The target is a transposase from Leptolyngbyaceae.

Target sequence: MINSSLEAERLRLQQLEDTIRASGRVALAKCWLTESHETKNFKTYTYIRLVTEKENGKTTSPSLGRPGSSRHREWQAAIARREALNEIALQAAMLQELMRRQENKQGLIDKALQLGSIESSTRQQRSEGDVCDRDTTPDI

Starting minibinder: SFFDFLKNMSEGEQFHLLLFLFFELREQGKKEEAEEVKEYIEKSSSPAANRIFNRLLRYFEQQ

Co-folded model of the target and the binder:
Amino acid sequence: MINSSLEAERLRLQQLEDTIRASGRVALAKCWLTESHETKNFKTYTYIRLVTEKENGKTTSPSLGRPGSSRHREWQAAIARREALNEIALQAAMLQELMRRQENKQGLIDKALQLGSIESSTRQQRSEGDVCDRDTTPDI
Amino acid sequence: SFFDFLKNMSEGEQFHLLLFLFFELREQGKKEEAEEVKEYIEKSSSPAANRIFNRLLRYFEQQ
Repeated sequence: MINSSLEAERLRLQQLEDTIRASGRVALAKCWLTESHETKNFKTYTYIRLVTEKENGKTTSPSLGRPGSSRHREWQAAIARREALNEIALQAAMLQELMRRQENKQGLIDKALQLGSIESSTRQQRSEGDVCDRDTTPDI
Repeated sequence: SFFDFLKNMSEGEQFHLLLFLFFELREQGKKEEAEEVKEYIEKSSSPAANRIFNRLLRYFEQQ
């Protein structure tokens, strides 16, 4: 039921986090990759730069070399790991709250069903005609 | 009304209630009500919440 599904997803997220952290470096916050173009000897070259925002709001942008360099690929992977871990943390926090509320779910469900039953009865009186017109066309 | 009740809840509280309500309606065989709740979840919840919802649907259907 939903309890076993919640626990299965919790375990999946934990295993995924562990796998990602074990696979390599994780980029710190406030850094990103960008391209820069430099003209040298009448030719334009593309370089990858690591833009880092310092605590004082100032930025640095050292070069990581040409697109596809080992440094570029290493940082690309480190940033991807960071973004994946941020998403996992968001989903884990939401899942943990769902699991915490699970003990009170019957009370909340009963209240919502009571409120929904009042509106559903009104809609069912109207919708029964509509549903019959739409869903039972073969009887025509 | 039920929707007025929802307005007084935070997004996280709404998602938790709607999620549990959806699965309860499914177990009671109230398909039209469950589909209405599902559509509300899909429209009102963040992408992250919807990814969790879709995962739970998948686990439920595999059982």

All structures and binding outcomes here are computer predictions, and none has been measured.

The first mutant carries Y59N, in the binder's fourth helix, and is expected to be a stronger binder than the starting design. With tyrosine here, the binder cannot be placed reliably on the target. With asparagine it settles: N59 rests against the target's S5 and hydrogen bonds to both the S5 backbone and E9. A short amide probably suits this polar spot better than a bulky ring. The mutant becomes the parent, the design on which further swaps are made.

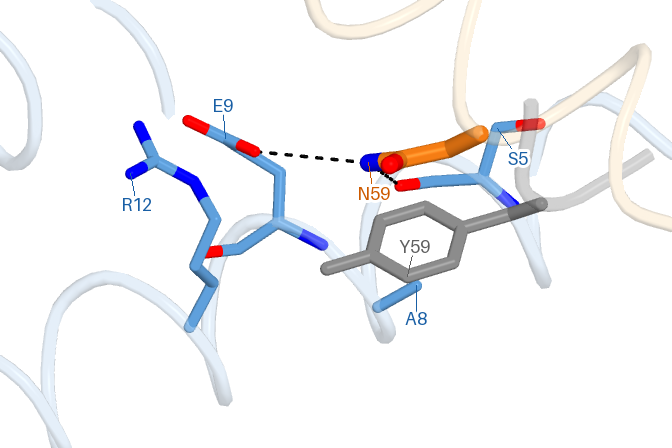
Y59N beside target residues S5, A8, E9 and R12, with the old side chain in gray, the new one in orange and the target's residues in blue. In every panel, a dashed line is a polar contact in that particular model; the text counts only contacts that most of the models share.

One turn back along that helix, L56F is predicted to be very damaging. The parent's leucine nestles against the target's S5, L6 and E9, whereas the mutant has no dependable binding position. The likely explanation is that a rigid ring needs more room than this site offers. L56 stays.

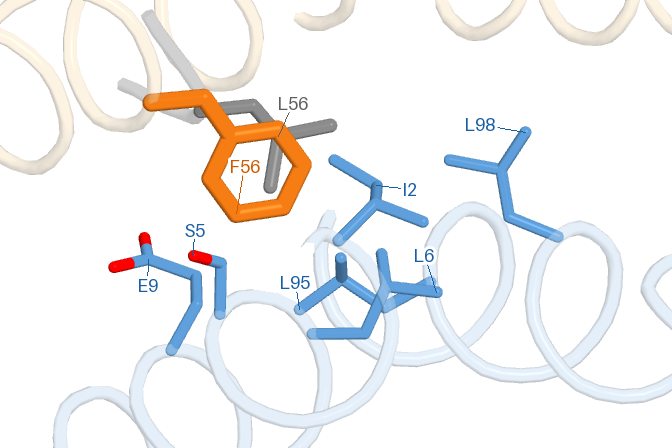
L56F among target residues I2, S5, L6, E9, L95 and L98.

F20L makes the opposite exchange in the binder's second helix, and the modelled interaction gets weaker. F20 reaches across the target's I2, L98, R101, Q102, K105 and I109, and with leucine in its place the docking becomes uncertain. A broad ring may be needed to span these hydrophobic residues and the carbon stems of their polar neighbors, so the parent keeps it.

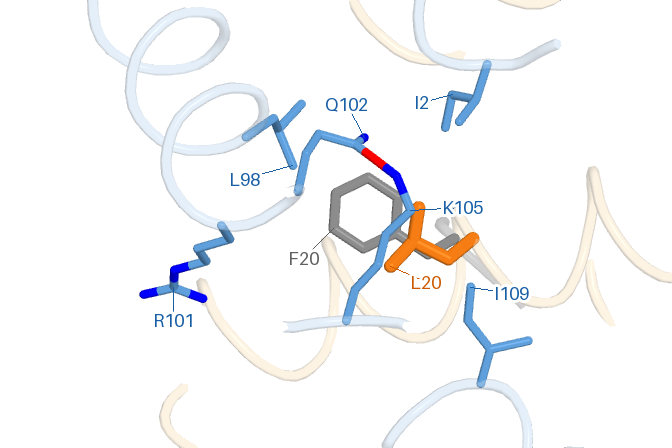
F20L with target residues I2, L98, R101, Q102, K105 and I109.

F23V, a turn further along, is predicted to impair binding. F23 leans on the target's I2, and the valine mutant finds no clear seat on the target. Valine is also hydrophobic but may be too short to cover I2. The swap is dropped.

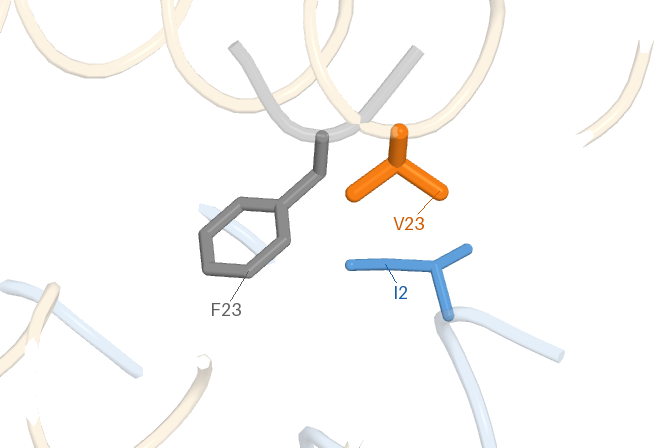
F23V next to the target's I2.

Pairing E24D in the second helix with A48S in the fourth is predicted to be tolerated, with little net change. D24 keeps the glutamate's contact with the target's I109. Where A48 only grazes the target's M94, S48 meets L90 and M94 and hydrogen bonds to E87. The binder also shifts, trading contacts elsewhere: its L17, for example, leaves the target's I109 for A112, and its F20 loses I2. These gains and losses may cancel, and the pair is not carried forward.

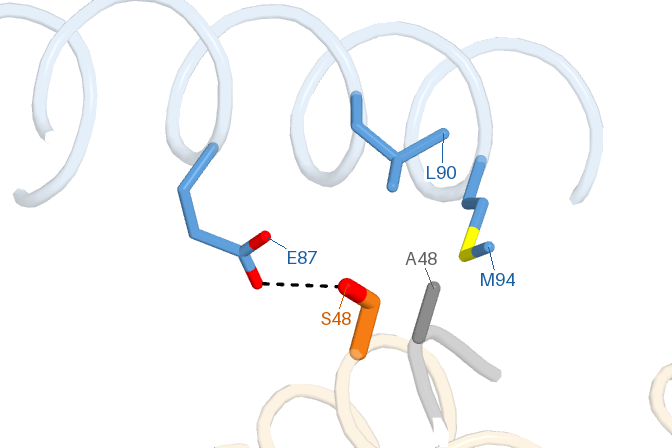
A48S, from the double mutant, with target residues E87, L90 and M94.

With L17I, in the second helix, the modelled interaction stays about the same. Leucine touches the target's L108 and I109, while isoleucine reaches only L108. As the binder moves, its F20 picks up L108 and its F5 lets go of it. Either hydrophobic isomer seems to serve, and the parent retains L17.

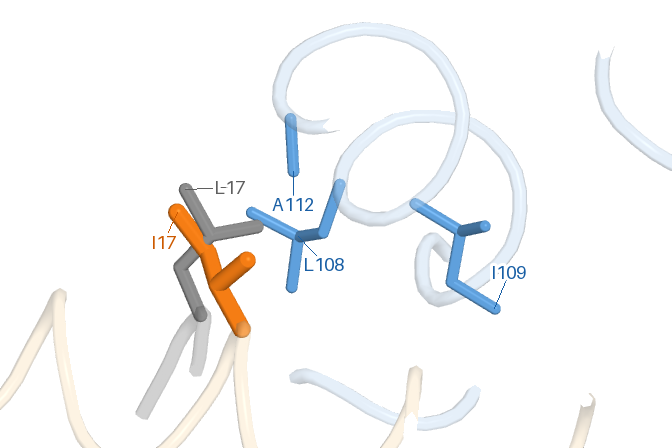
L17I near target residues L108, I109 and A112.

The mutant combining E36M, in the third helix, with L56F is expected to be a much weaker binder. E36 has no lasting contact with the target, but L56 sits against S5, L6 and E9, and the double mutant cannot be docked with any certainty. L56F alone is enough for a large predicted loss, so this says little about methionine at 36. Neither swap is kept.

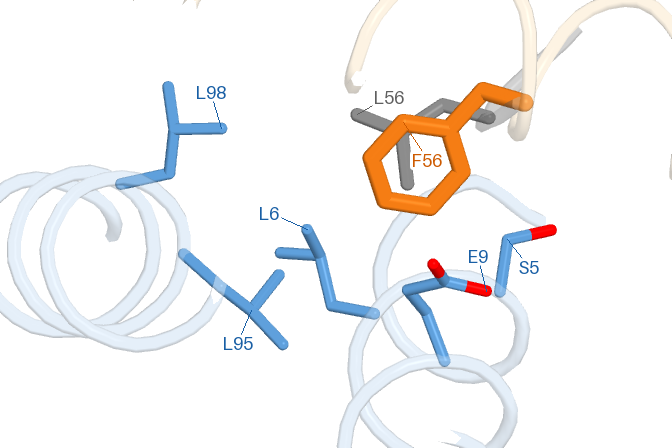
L56F, from the double mutant, with target residues S5, L6, E9, L95 and L98.

I52V trims one carbon from a side chain in the fourth helix and is predicted to be advantageous. Isoleucine contacts only the target's M94, yet the smaller valine meets Q91, M94 and L95. Nearby, the binder's A48 and A49 close in on M94, and its L56 reaches L95. Removing a little bulk apparently lets this stretch of helix lie more snugly against the target. V52 joins N59 in the parent.

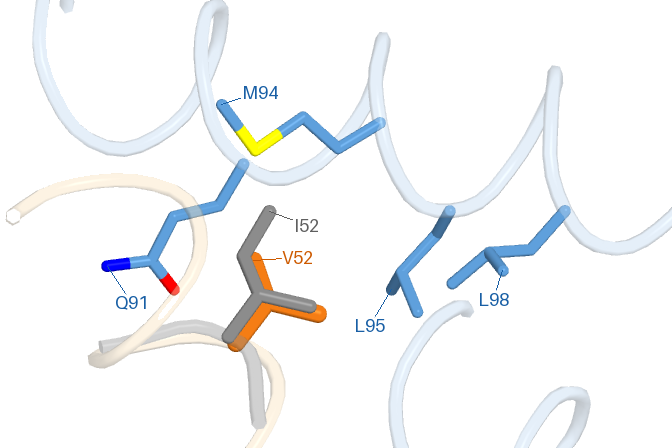
I52V with target residues Q91, M94, L95 and L98.

When F20L is combined with R51N, in the fourth helix, the modelled interaction gets far weaker. L20 holds on to the target's I2, K105 and I109 but loses L98 and Q102, consistent with leucine covering too little surface. R51 forms a salt bridge with the target's E87, while the short, neutral N51 merely brushes E87 and Q91. The binder's N59 also loses its hydrogen bond to E9. Both swaps may contribute, though R51N is not tested alone, and both are discarded.

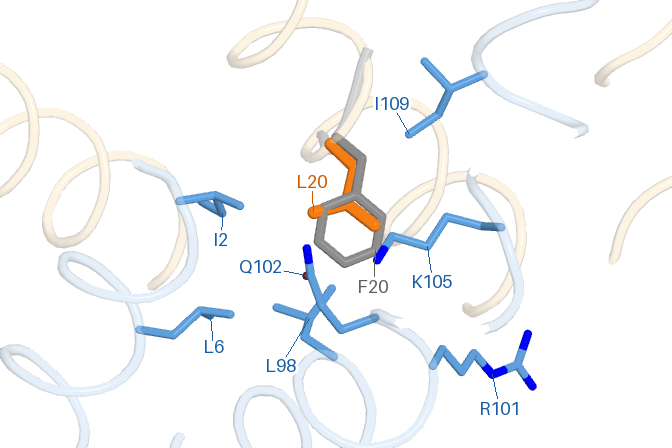
F20L, from the double mutant, amid target residues I2, L6, L98, R101, Q102, K105 and I109.

E13D, early in the second helix, is predicted to leave binding essentially unchanged. Glutamate lies along the target's R101 and forms a salt bridge with it. The shorter aspartate gives up the packing but preserves the bridge, which suggests that charge matters more than length here. The parent stays as it is.

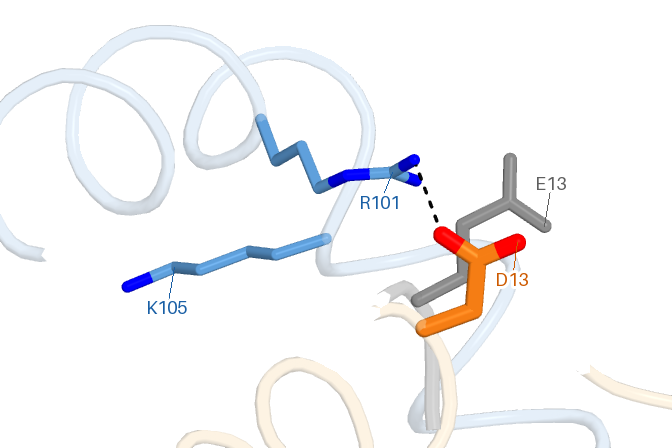
E13D alongside target residues R101 and K105.

In the same helix, L21E is predicted to impair binding severely. Leucine covers the target's A112 and L113, whereas glutamate finds no stable partner. The binder shifts, its F2 and F5 coming away from the target's A112 and K111, and new contacts with L98 and Q102 evidently do not compensate. Burying a charge against nonpolar residues means stripping away its water with little in return, which probably explains the result. L21 remains.

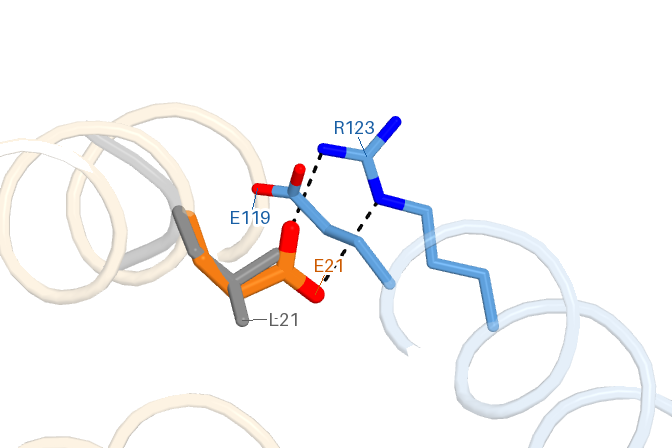
L21E, with the old binder laid onto the new pose and target residues E119 and R123 drawn.

F23I together with V37M, in the third helix, is expected to make a far weaker binder. I23 still touches the target's I2, and position 37 has no consistent target contact before or after. The visible loss is at the binder's L56, which parts from the target's S5, E9 and L95. The swaps might disturb how the binder's helices fit together, but their own contacts do not explain the drop, and neither can be singled out. Both are left behind.

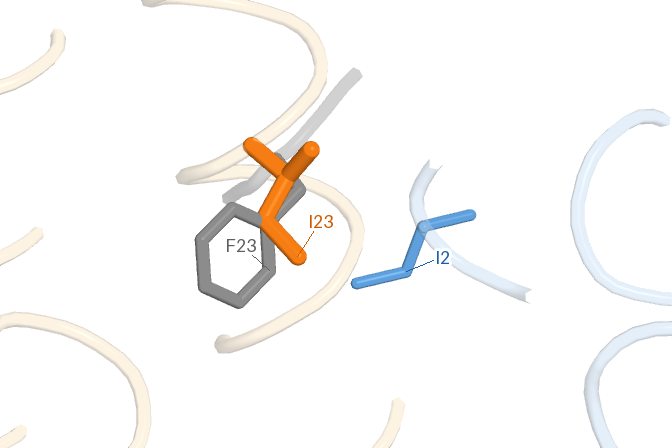
F23I, from the double mutant, beside the target's I2.

A48S, now alone and on the parent carrying V52, is predicted to improve binding. Alanine contacts the target's L90 and M94. Serine keeps L90, gives up M94 and adds a hydrogen bond to E87. That bond seems to outweigh the losses, which include the binder's R51 packing against E87 and the hydrogen bond from its N59 to E9. The earlier, neutral mutant with S48 also had D24 and I52, so the benefit may depend on context. S48 is carried forward.

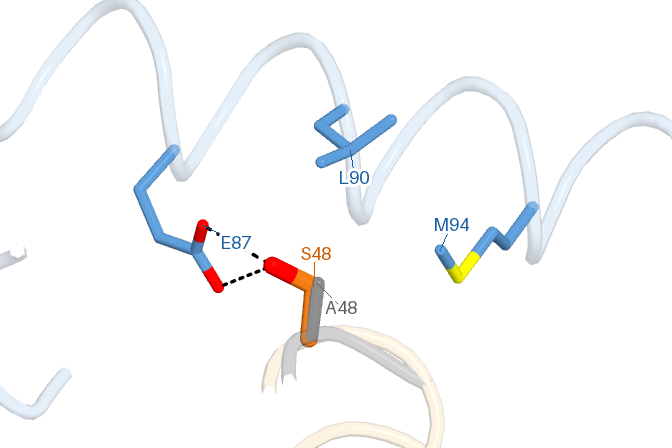
A48S, with the old binder laid onto the new pose, near target residues E87, L90 and M94.

On this new parent, E24D is predicted to be tolerated but brings no clear gain. Either acid rests against the target's I109, presumably through its carbon atoms. The binder shifts again, and among other changes its F2 gains the target's L113 while its E13 loses the salt bridge to R101. The parent keeps E24.

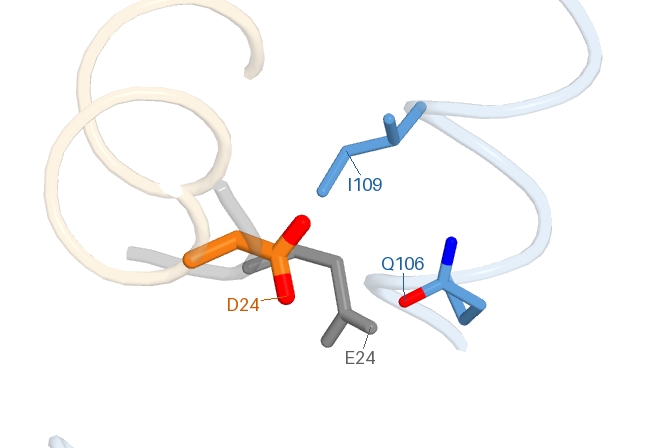
E24D with target residues Q106 and I109.

With H16Y in the second helix and R55N in the fourth, the modelled interaction gets stronger. H16 contacts the target's E97, L98 and R101 and hydrogen bonds to R101. Tyrosine loses that bond but extends the contact to M94. R55 forms a salt bridge with the target's E9, yet also brings its positive charge close to the target's R12. Neutral N55 hydrogen bonds to E9 without that repulsion. The binder's E27 also gains a hydrogen bond to the backbone of the target's M1. Wider ring coverage and relief of repulsion are both plausible causes, and their shares cannot be separated. Both swaps enter the parent.

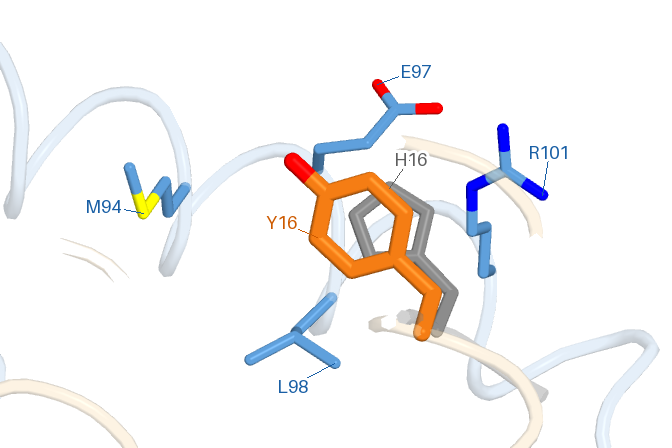
H16Y, from the double mutant, with target residues M94, E97, L98 and R101.

M9K, in the loop between the binder's first two helices, is predicted to be neutral. Neither methionine nor lysine makes a sustained contact with the target, which probably explains why the added charge matters so little. The swap is not kept.

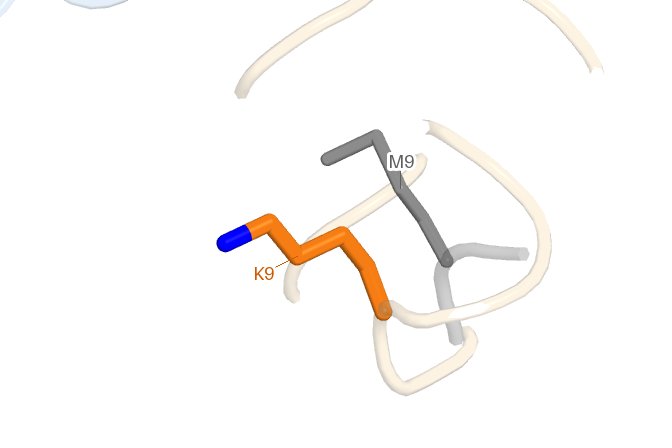
M9K, with no target residue close enough to be drawn.

The best design overall carries H16Y, A48S, I52V, R55N and Y59N. It has a confidently modelled interface and is expected to be a much stronger binder than the starting design.

Final minibinder: SFFDFLKNMSEGEQFYLLLFLFFELREQGKKEEAEEVKEYIEKSSSPSANRVFNNLLRNFEQQ

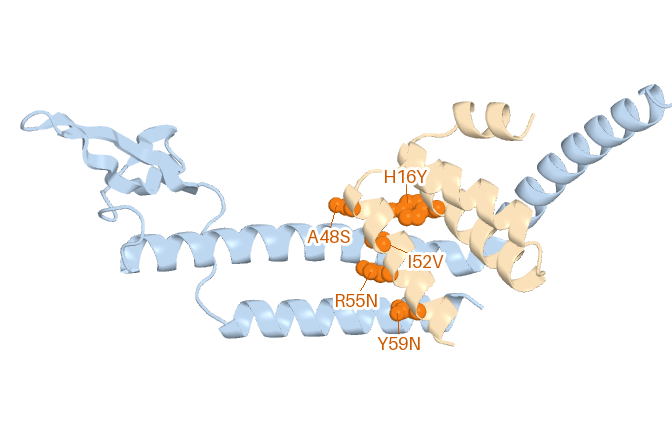
The whole final complex, with the target in pale blue, the binder in pale orange and the side chains that differ from the start as orange spheres.

Against this target, the predictions favor a binder whose second helix presents a broad hydrophobic face. That means phenylalanine at 20 to span the target's I2 and its surface from L98 to I109, phenylalanine at 23 over I2, and leucine at 21 against A112 and L113. Position 17 accepts leucine or isoleucine, and either acid serves at 24 or at 13, opposite the target's R101. Tyrosine at 16 is favored in combination with asparagine at 55.

Along the binder's fourth helix, the predictions favor compact side chains: valine at 52 against the target's Q91 and M94, and leucine at 56 against L6 and L95. Small polar residues supply the hydrogen bonds around them, with serine at 48 for the target's E87 and asparagines at 55 and 59 for E9 and S5. Arginine at 51 looks worth keeping for its salt bridge to E87, though its role is not isolated. The changes to avoid, as modelled, are replacing the rings at 20 or 23 with smaller aliphatic side chains, putting phenylalanine at 56 or tyrosine at 59, and placing a negative charge at 21.